# Antibody substitutions at the surface of a YgiT-type zinc finger protein

The target is a bacterial YgiT-type zinc finger protein, possibly a single domain of it, and the binder is an antibody Fv.

Target sequence: MTCFECGGEIIRKTTSFIMYDTDHKPVLFEDVEAGECTQCGEKYLDGHTVEKIEKILEGGASGSTREIKVPVISLAA

Starting heavy and light chains: VH: EVQLVESGGGLVQPGGSLRLSCAASGFVFSQYQMNWVRQAPGKGLEWVGFIRDKAKGGTTEYSTSVKGRFTISRDNSKNTLYLQMNSLRAEDTAVYYCARSLQGSASLFWGQGTLVTVSS VL: DIQMTQSPSSLSASVGDRVTITCRASSSSSWLHWYQQKPGKAPKLLIYDVSTLKSGVPSRFSGSGSGTDYTLTISSLQPEDFATYYCQQMYLGTATFGQGTKLEIK

Folding the sequences together gives this model.
């Protein structure tokens, strides 16, 4: 499988990443099966995973979720 | 719900210019790659180009048939995708669709299209 | 740009038939998708990434292939399957459609 962006080799791995829902709130997706390019690091999702993520982002999470605390550090000082 | 609505189509003379818009709603527009696809009357689908999401810098790719004449842009504050078409030719006559994809995946959502006619 | 050739360009079949449409690409990429388009409508995605069926698409549709050769199969043709079918391949910043296969139901 060849990277759409750079032509590098894609390997299958479990990854995590953040996207934003329609209220602009961050959602962390963990344990996502994805392809990752070994050359540029771009991640590639299966079509079913894309559909699932898009439904969650547009309709809000349903079922079991947990929250984590993230420090907010302002550099405006 | 996800909606994509194209506008700005019409009749234009060869050598002219036209700007198409695609108004997006129901999703965080800046997170998605957006595509333009066209279909000449009675013909097949032709990819025109795409613009990457904000995180990838909003960079563009074009088919060779339009490169140098067409410019894709987006205004993430207005949730709007644009196609600037210059130096129009008769073969650019088509219905123009906008379509949303995620990270270069297949296009899940399509607008209904806007007709551009290039004729003397 | 990628070169995409679909075969056949058109075909007629009866309800209940097994139908196979092929797509040959100039590059070896598994970023290959299948779309259905009915007259006067925007295209609809059927299959992602060679073989993954979009949610809500009937199981009579399937996709397969590797390298440069890919197939869309309808195992038991239904009247609503009258449409034109397109493959699309995505490779190195391009996203090219095949020329289409028009499926007519008798």
């Amino acid at each position: 499988m060849t990277c759409f962006e750079c032509g590098g080799e894609i390997i299958r791995k479990t990854t995590s990443f953040i996207m934003y829902d329609t209220d602009h709130k961050p959602v962390l997706f963990e344990d996502v099966e994805a392809g990752e390019c070994t050359q540029c690091g771009e991640k590639y999702l299966d079509g079913h995973t894309v559909e699932k993520i898009e439904k969650i982002l547009e309709g809000g999470a349903s079922g079991s979720t947990r929250e984590i605390k993230v420090p907010v550090i302002s550099l405006a000082a | 719900e996800v909606q994509l609505v194209e506008s700005g189509g019409g009749l234009v003379q060869p050598g002219g210019s036209l700007r198409l818009s695609c108004a997006a709603s129901g999703f965080v527009f800046s997170q998605y790659q957006m595509n333009w696809v066209r279909q000449a009357p009675g013909k097949g689908l032709e990819w025109v180009g795409f613009i990457r999401d904000k995180a990838k810098g909003g960079t563009t790719e074009y088919s060779t048939s339009v490169k140098g004449r067409f410019t894709i842009s987006r205004d993430n504050s207005k949730n709007t995708l644009y196609l600037q078409m210059n130096s129009l030719r008769a073969e650019d006559t088509a219905v123009y669709y906008c379509a949303r994809s995620l990270q270069g995946s297949a296009s899940l959502f399509w607008g209904q299209g806007t007709l551009v006619t290039v004729s003397s | 740009d990628i070169q995409m050739t679909q075969s056949p360009s058109s075909l007629s079949a009866s309800v209940g038939d097994r139908v196979t449409i092929t797509c040959r690409a100039s590059s070896s990429s598994s970023w290959l998708h299948w779309y259905q388009q009915k007259p006067g409508k925007a295209p609809k995605l059927l299959i992602y990434d060679v073989s993954t069926l979009k949610s809500g698409v009937p199981s009579r549709f399937s996709g397969s292939g590797s390298g440069t050769d890919y197939t869309l199969t309808i195992s038991s043709l239904q009247p609503e399957d009258f449409a034109t079918y397109y493959c699309q391949q995505m490779y190195l910043g391009t996203a090219t459609f095949g020329q289409g296969t028009k499926l007519e139901i008798k």

The site spans the target's N-terminal loop around Phe4 and Glu5, strands carrying Met19 and Glu42, and a helical stretch bearing Glu51, Glu54 and Glu58. Numbering is sequential along each chain. All structures and outcomes come from computational prediction, and none has been measured.

## Heavy Arg52Tyr and light Lys54Asn

Heavy Arg52 forms a salt bridge with target Glu5, while light Lys54 grazes target Glu51. The variant ranks worse than the starting design and is dropped. Tyr52 packs against and hydrogen-bonds to Glu5, and Asn54 remains marginal. Removing positive charge near glutamates may be costly, though the substitutions cannot be separated.

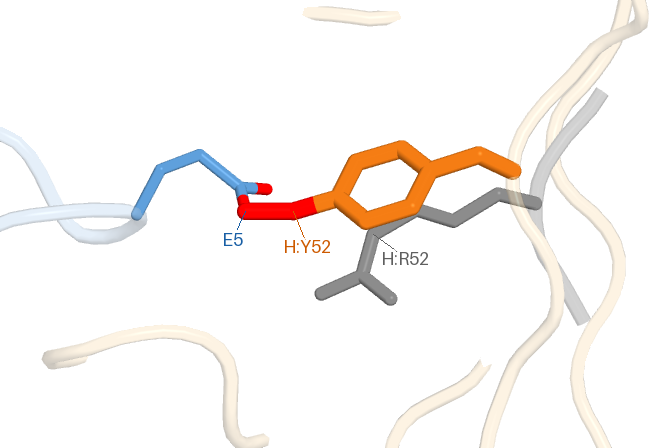
Heavy Arg52Tyr beside target Glu5, with the old side chain gray, the new one orange and target residues blue. Throughout, dashed lines are the polar contacts of just the one model drawn; a bond that most other predictions lack is treated as absent in the text.

## Heavy Lys56Arg

Heavy Lys56 pairs with target Glu42. With arginine here, predicted binding is improved, giving a new running best. The salt bridge persists, and the broader guanidinium group may meet the carboxylate more favorably.

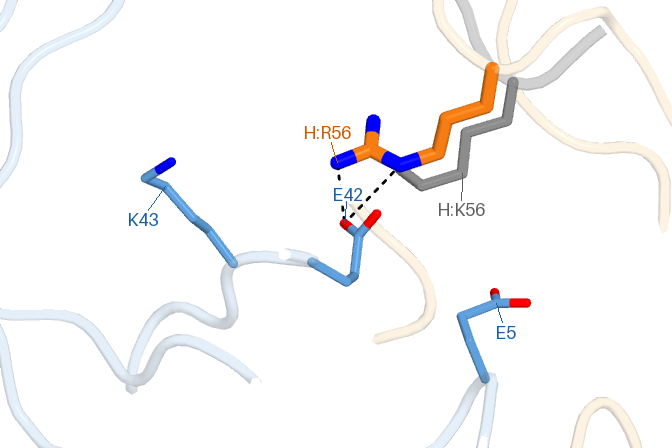
Heavy Lys56Arg with target Glu5, Glu42 and Lys43.

## Heavy Gly104Tyr and Leu108Val

Heavy Gly104 only brushes target Phe4, as heavy Leu108 does the target helix. The variant scores above the running best and replaces it. Tyr104 packs against target Phe4, Glu5, Glu42 and Tyr44 and hydrogen-bonds to Glu5, while Val108 makes no stable contact. The ring plausibly fills empty space, although valine may also contribute.

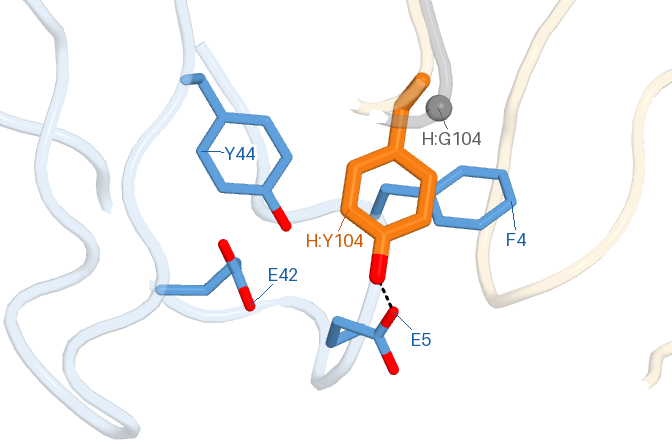
Heavy Gly104Tyr among target Phe4, Glu5, Glu42 and Tyr44.

## Heavy Gln31Asp and light Asp49Thr

Heavy Gln31 rests on target Met19 and Tyr20 and hydrogen-bonds to the Tyr20 backbone; light Asp49 bonds to the backbone of target Gly47. Computed binding goes down sharply, and both substitutions are discarded. Both hydrogen bonds vanish, as does the heavy Arg100 bridge to target Glu58. Aspartate is shorter than glutamine and lacks its amide donor, which may explain part of the loss.

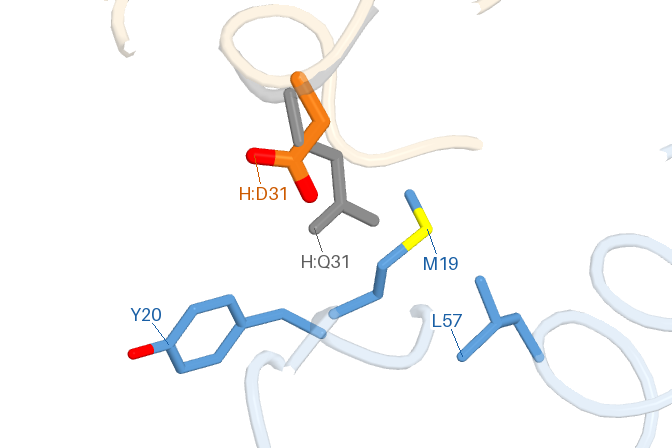
Heavy Gln31Asp near target Met19, Tyr20 and Leu57.

## Heavy Gln33Asn, Ser105Asn and Ala106Pro

Of these heavy residues, only Ser105 steadily touches the target, at Val50. The modelled interaction gets stronger, and all three substitutions are carried forward. Asn105 keeps that contact and adds a hydrogen bond to the target Leu45 backbone, while Asn33 and Pro106 make no lasting contact. The new bond or a stiffer CDR-H3 loop could be responsible.

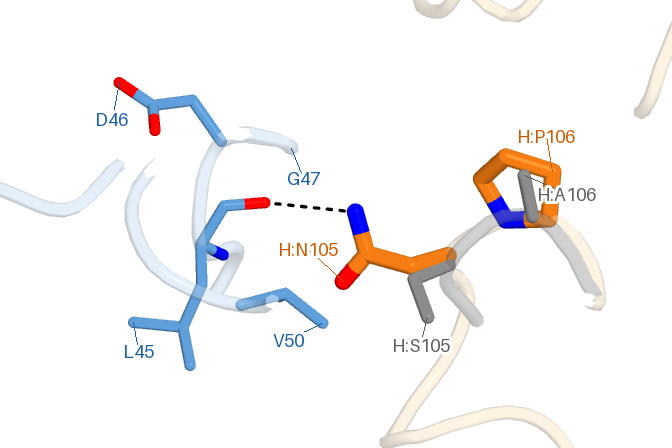
Heavy Ser105Asn and Ala106Pro beside target Leu45, Asp46, Gly47 and Val50.

## Light Leu92Lys

Light Leu92 packs on target Cys6 and shares a backbone hydrogen bond with target Phe4. Predicted binding is unchanged, so leucine stays. Lysine loses the packing but keeps the bond, suggesting that the main chain matters more here.

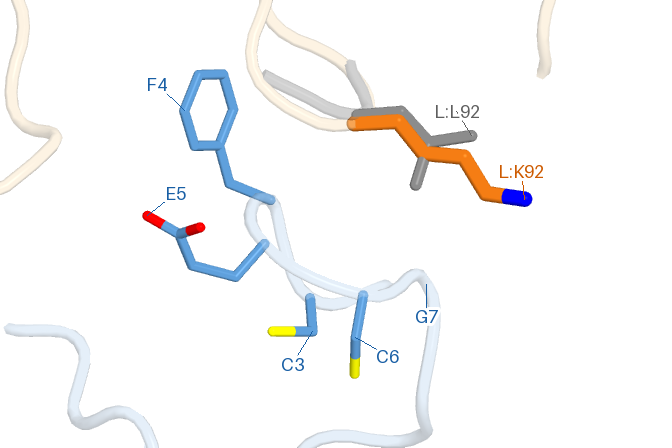
Light Leu92Lys along the target loop from Cys3 to Gly7.

## Light Met90Asn and Leu92Lys

Light Met90 lies against target Phe4, near the light Leu92 contacts with Phe4 and Cys6. This pair scores below the running best and is set aside. Asn90 still touches Phe4, but Lys92 loses the backbone bond. Since Leu92Lys alone is neutral, the likely cause is a polar amide against the aromatic ring, by itself or in combination.

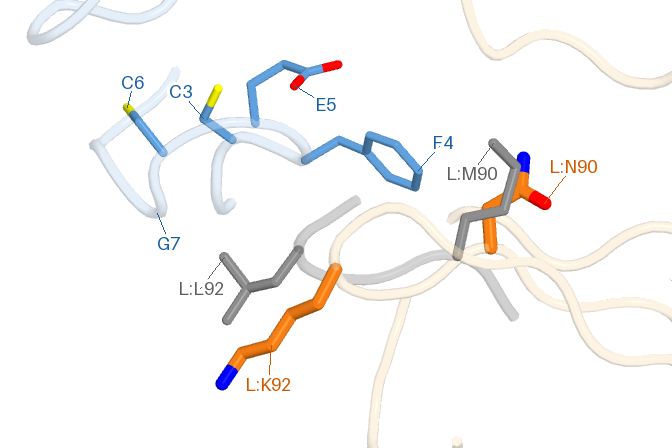
Light Met90Asn and Leu92Lys near target Phe4, Glu5 and Cys6.

## Light Thr52Tyr and Leu53Ile

Light Thr52 packs against target His48, which light Leu53 merely skims. The variant ranks level with the running best and is not kept. Tyr52 adds packing on target Gly47 and a hydrogen bond to target Glu51, while Ile53 loses touch. The added contacts bring no net gain.

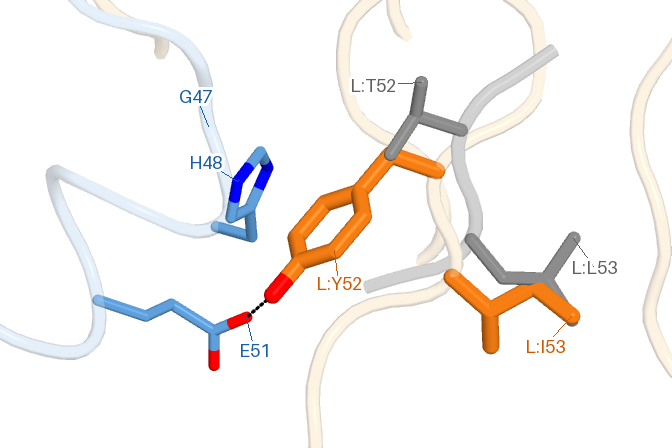
Light Thr52Tyr and Leu53Ile beside target Gly47, His48 and Glu51.

## Heavy Arg56Asn and light Tyr48Lys

Heavy Arg56 bridges to target Glu42; light Tyr48 covers target Gly47 and His48 and hydrogen-bonds to Glu51. Predicted binding is greatly reduced, and the running best stands. Asn56 hardly reaches Glu42, while Lys48 gains a salt bridge to Glu51 and a bond to the Gly47 backbone. These apparently cannot offset losing the Glu42 pairing, the aromatic ring, or both.

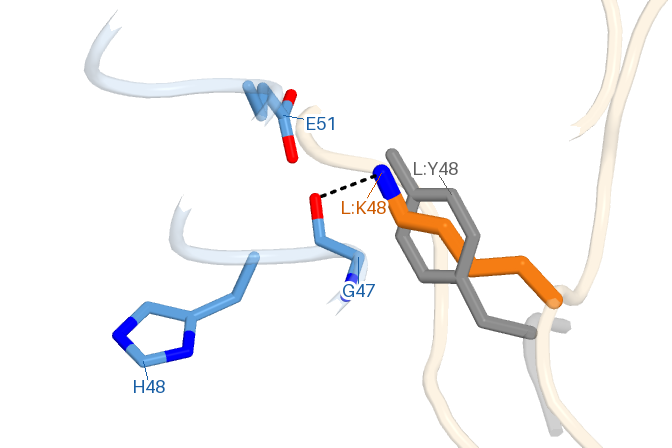
Light Tyr48Lys with target Gly47, His48 and Glu51.

## Heavy Phe27Met and light Gly93Asn

Heavy Phe27 is peripheral, near target Thr22 and Glu58, and light Gly93 bonds backbone to backbone with target Phe4. Computed binding holds steady, and neither substitution is retained. Met27 stays peripheral; Asn93 preserves the bond and adds one to the target Glu5 backbone. The main-chain contact evidently does not require glycine.

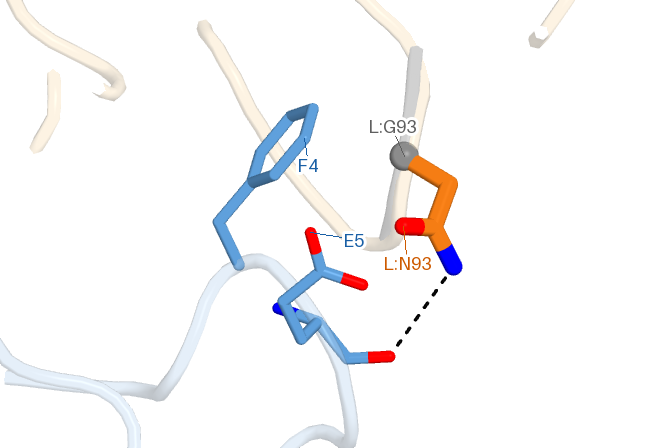
Light Gly93Asn beside target Phe4 and Glu5.

## Heavy Phe50Tyr

Heavy Phe50 packs against target Phe4. The variant scores about the same, so phenylalanine remains. Tyrosine packs there too, and its hydroxyl finds no target partner, suggesting that either ring serves.

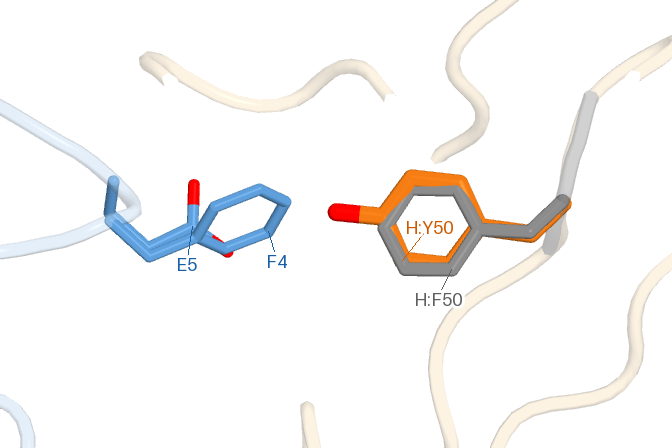
Heavy Phe50Tyr near target Phe4 and Glu5.

## Heavy Tyr32Ile, heavy Tyr104Phe and light Ser55Asn

Heavy Tyr32 skims the target helix, heavy Tyr104 packs around target Phe4 and bonds to Glu5, and light Ser55 hydrogen-bonds to target Glu51. The modelled interaction is essentially unchanged, and the variant is not adopted. Ile32 loses contact, Asn55 loses the Glu51 bonds, and Phe104 keeps the packing without the Glu5 bond. The ring at heavy position 104 thus seems more useful than its hydroxyl.

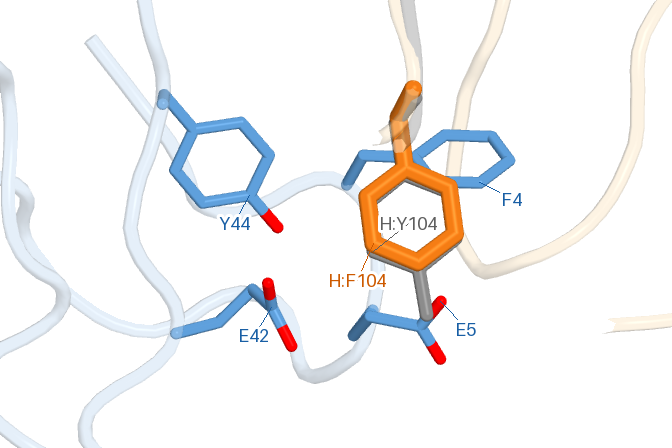
Heavy Tyr104Phe among target Phe4, Glu5, Glu42 and Tyr44.

## Heavy Arg100Lys, light Trp31Leu and light Thr52Gln

Heavy Arg100 bridges target Glu54 and Glu58. Light Trp31 touches target Met1, Ile10 and Tyr44 and bonds to the Thr2 backbone, while light Thr52 meets target His48. The variant ranks no better or worse and is left behind. Lys100 keeps both bridges, Leu31 retains only Met1 and Tyr44, and Gln52 makes glancing contact. Conserved charge and partial hydrophobic cover may suffice.

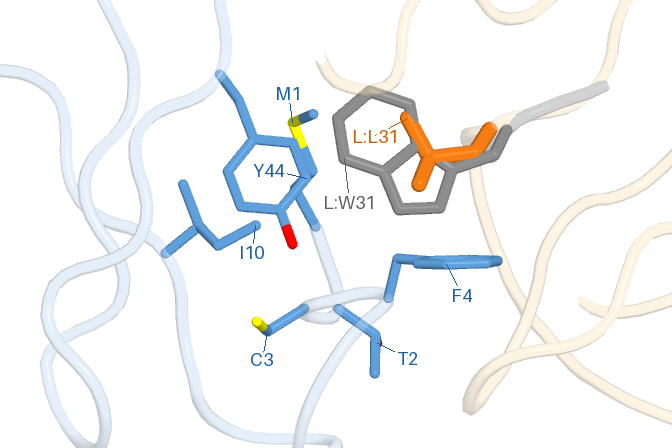
Light Trp31Leu with target Met1, Thr2, Phe4, Ile10 and Tyr44.

## Heavy Arg100Gly and light Tyr91Phe

Heavy Arg100 pairs with target Glu54 and Glu58, and light Tyr91 grazes target Thr2 and Phe4. Predicted binding stays level, and the running best is retained. Gly100 gives up both salt bridges, while Phe91 remains marginal. The bridges may be worth little, or a new heavy Tyr32 hydrogen bond to Glu54 may compensate.

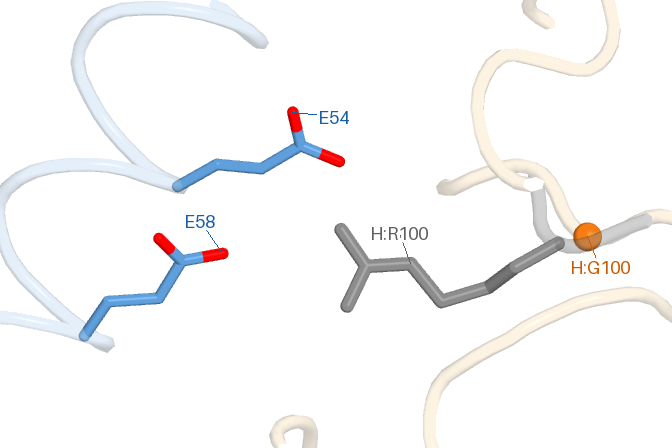
Heavy Arg100Gly opposite target Glu54 and Glu58.

## Heavy Tyr32His, Arg52Tyr and Gln103Val

Heavy Tyr32 lightly touches the target helix, heavy Arg52 bridges to target Glu5, and heavy Gln103 packs on target Leu45. The variant scores far below the running best and is rejected. His32 hydrogen-bonds to target Glu54, Tyr52 offers Glu5 only a neutral hydrogen bond, and Val103 leaves Leu45. Both variants containing Arg52Tyr fare worse, which implicates the lost salt bridge without isolating it.

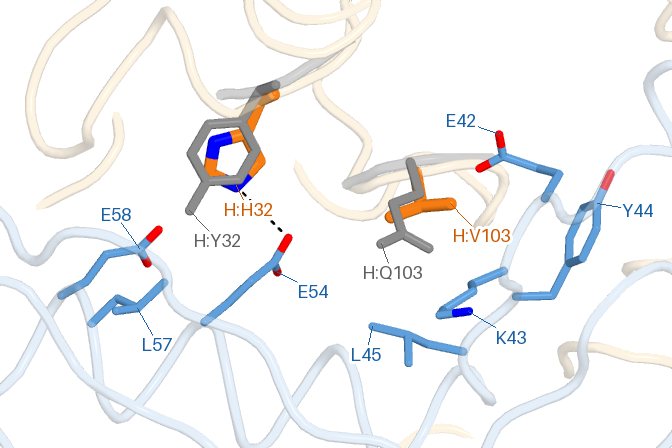
Heavy Tyr32His and Gln103Val near target Glu42, Lys43, Leu45 and Glu54.

## Heavy Val108Phe and light Leu92Lys

Heavy Val108 has no stable target contact, and light Leu92 engages target Phe4 and Cys6. Computed binding goes up, and the variant becomes the running best. Lys92 keeps the Phe4 backbone bond and packs on target Cys6 and Gly7, while heavy Tyr32 gains packing and a hydrogen bond at target Glu54. Phe108 stays off the target. Because Leu92Lys alone is neutral, Phe108 may act indirectly, perhaps by reshaping CDR-H3, with or without help from the lysine.

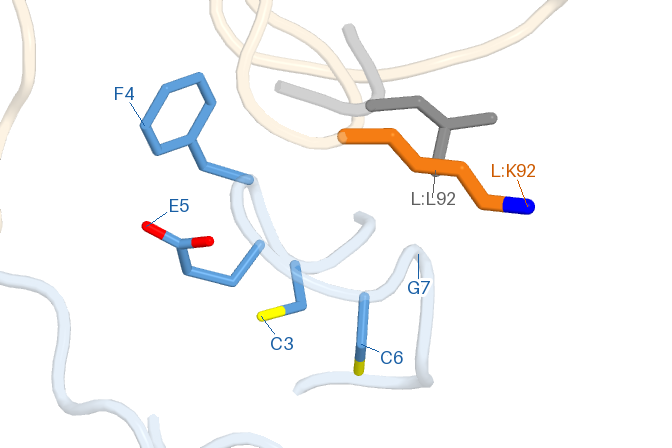
Light Leu92Lys alongside target Cys3, Phe4, Glu5, Cys6 and Gly7.

## The resulting design

The best design overall has this sequence: VH: EVQLVESGGGLVQPGGSLRLSCAASGFVFSQYNMNWVRQAPGKGLEWVGFIRDKARGGTTEYSTSVKGRFTISRDNSKNTLYLQMNSLRAEDTAVYYCARSLQYNPSFFWGQGTLVTVSS VL: DIQMTQSPSSLSASVGDRVTITCRASSSSSWLHWYQQKPGKAPKLLIYDVSTLKSGVPSRFSGSGSGTDYTLTISSLQPEDFATYYCQQMYKGTATFGQGTKLEIK

It carries heavy Asn33, Arg56, Tyr104, Asn105, Pro106 and Phe108, plus light Lys92. It ranks far better than the start, with a confidently predicted interface. CDR-H3 sits differently than in earlier models: heavy Tyr104 packs on target Phe17, Met19, Lys43 and Leu45, heavy Gln103 meets target Glu5 and Glu42, and heavy Pro106 touches target Phe4.

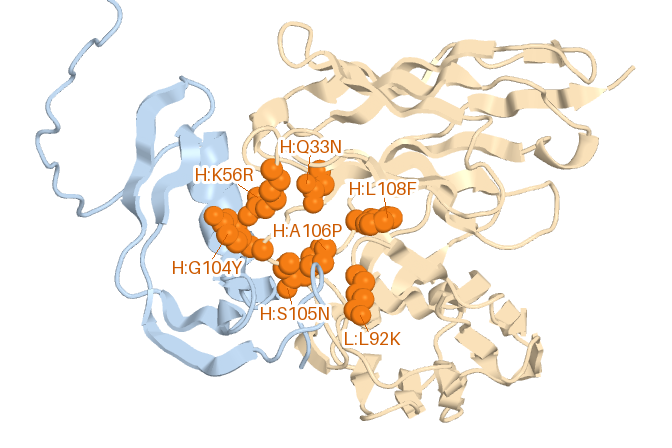
The whole final complex, with the target pale blue, the binder pale orange and side chains that differ from the start as orange spheres.

## What the target wants from a binder

The predictions favor long, positive side chains at heavy positions 52 and 56, ideally arginines, facing target Glu5 and Glu42. They favor nonpolar packing around target Phe4 from heavy position 50 and light position 90, and an aromatic ring at heavy position 104. Backbone hydrogen bonds recur in the better models: heavy Gln31 to target Tyr20, heavy Asn105 to target Leu45, and light positions 92 and 93 to target Phe4. Light Tyr48 appears worth keeping against the helix, whereas the heavy Arg100 salt bridges seem dispensable.

The changes to avoid, on evidence from combined substitutions, are neutralizing heavy position 52 or 56, placing aspartate at heavy position 31, making light position 90 polar, and trading the light Tyr48 ring for a charge. Extra hydrogen bonds alone do not reliably improve predicted binding.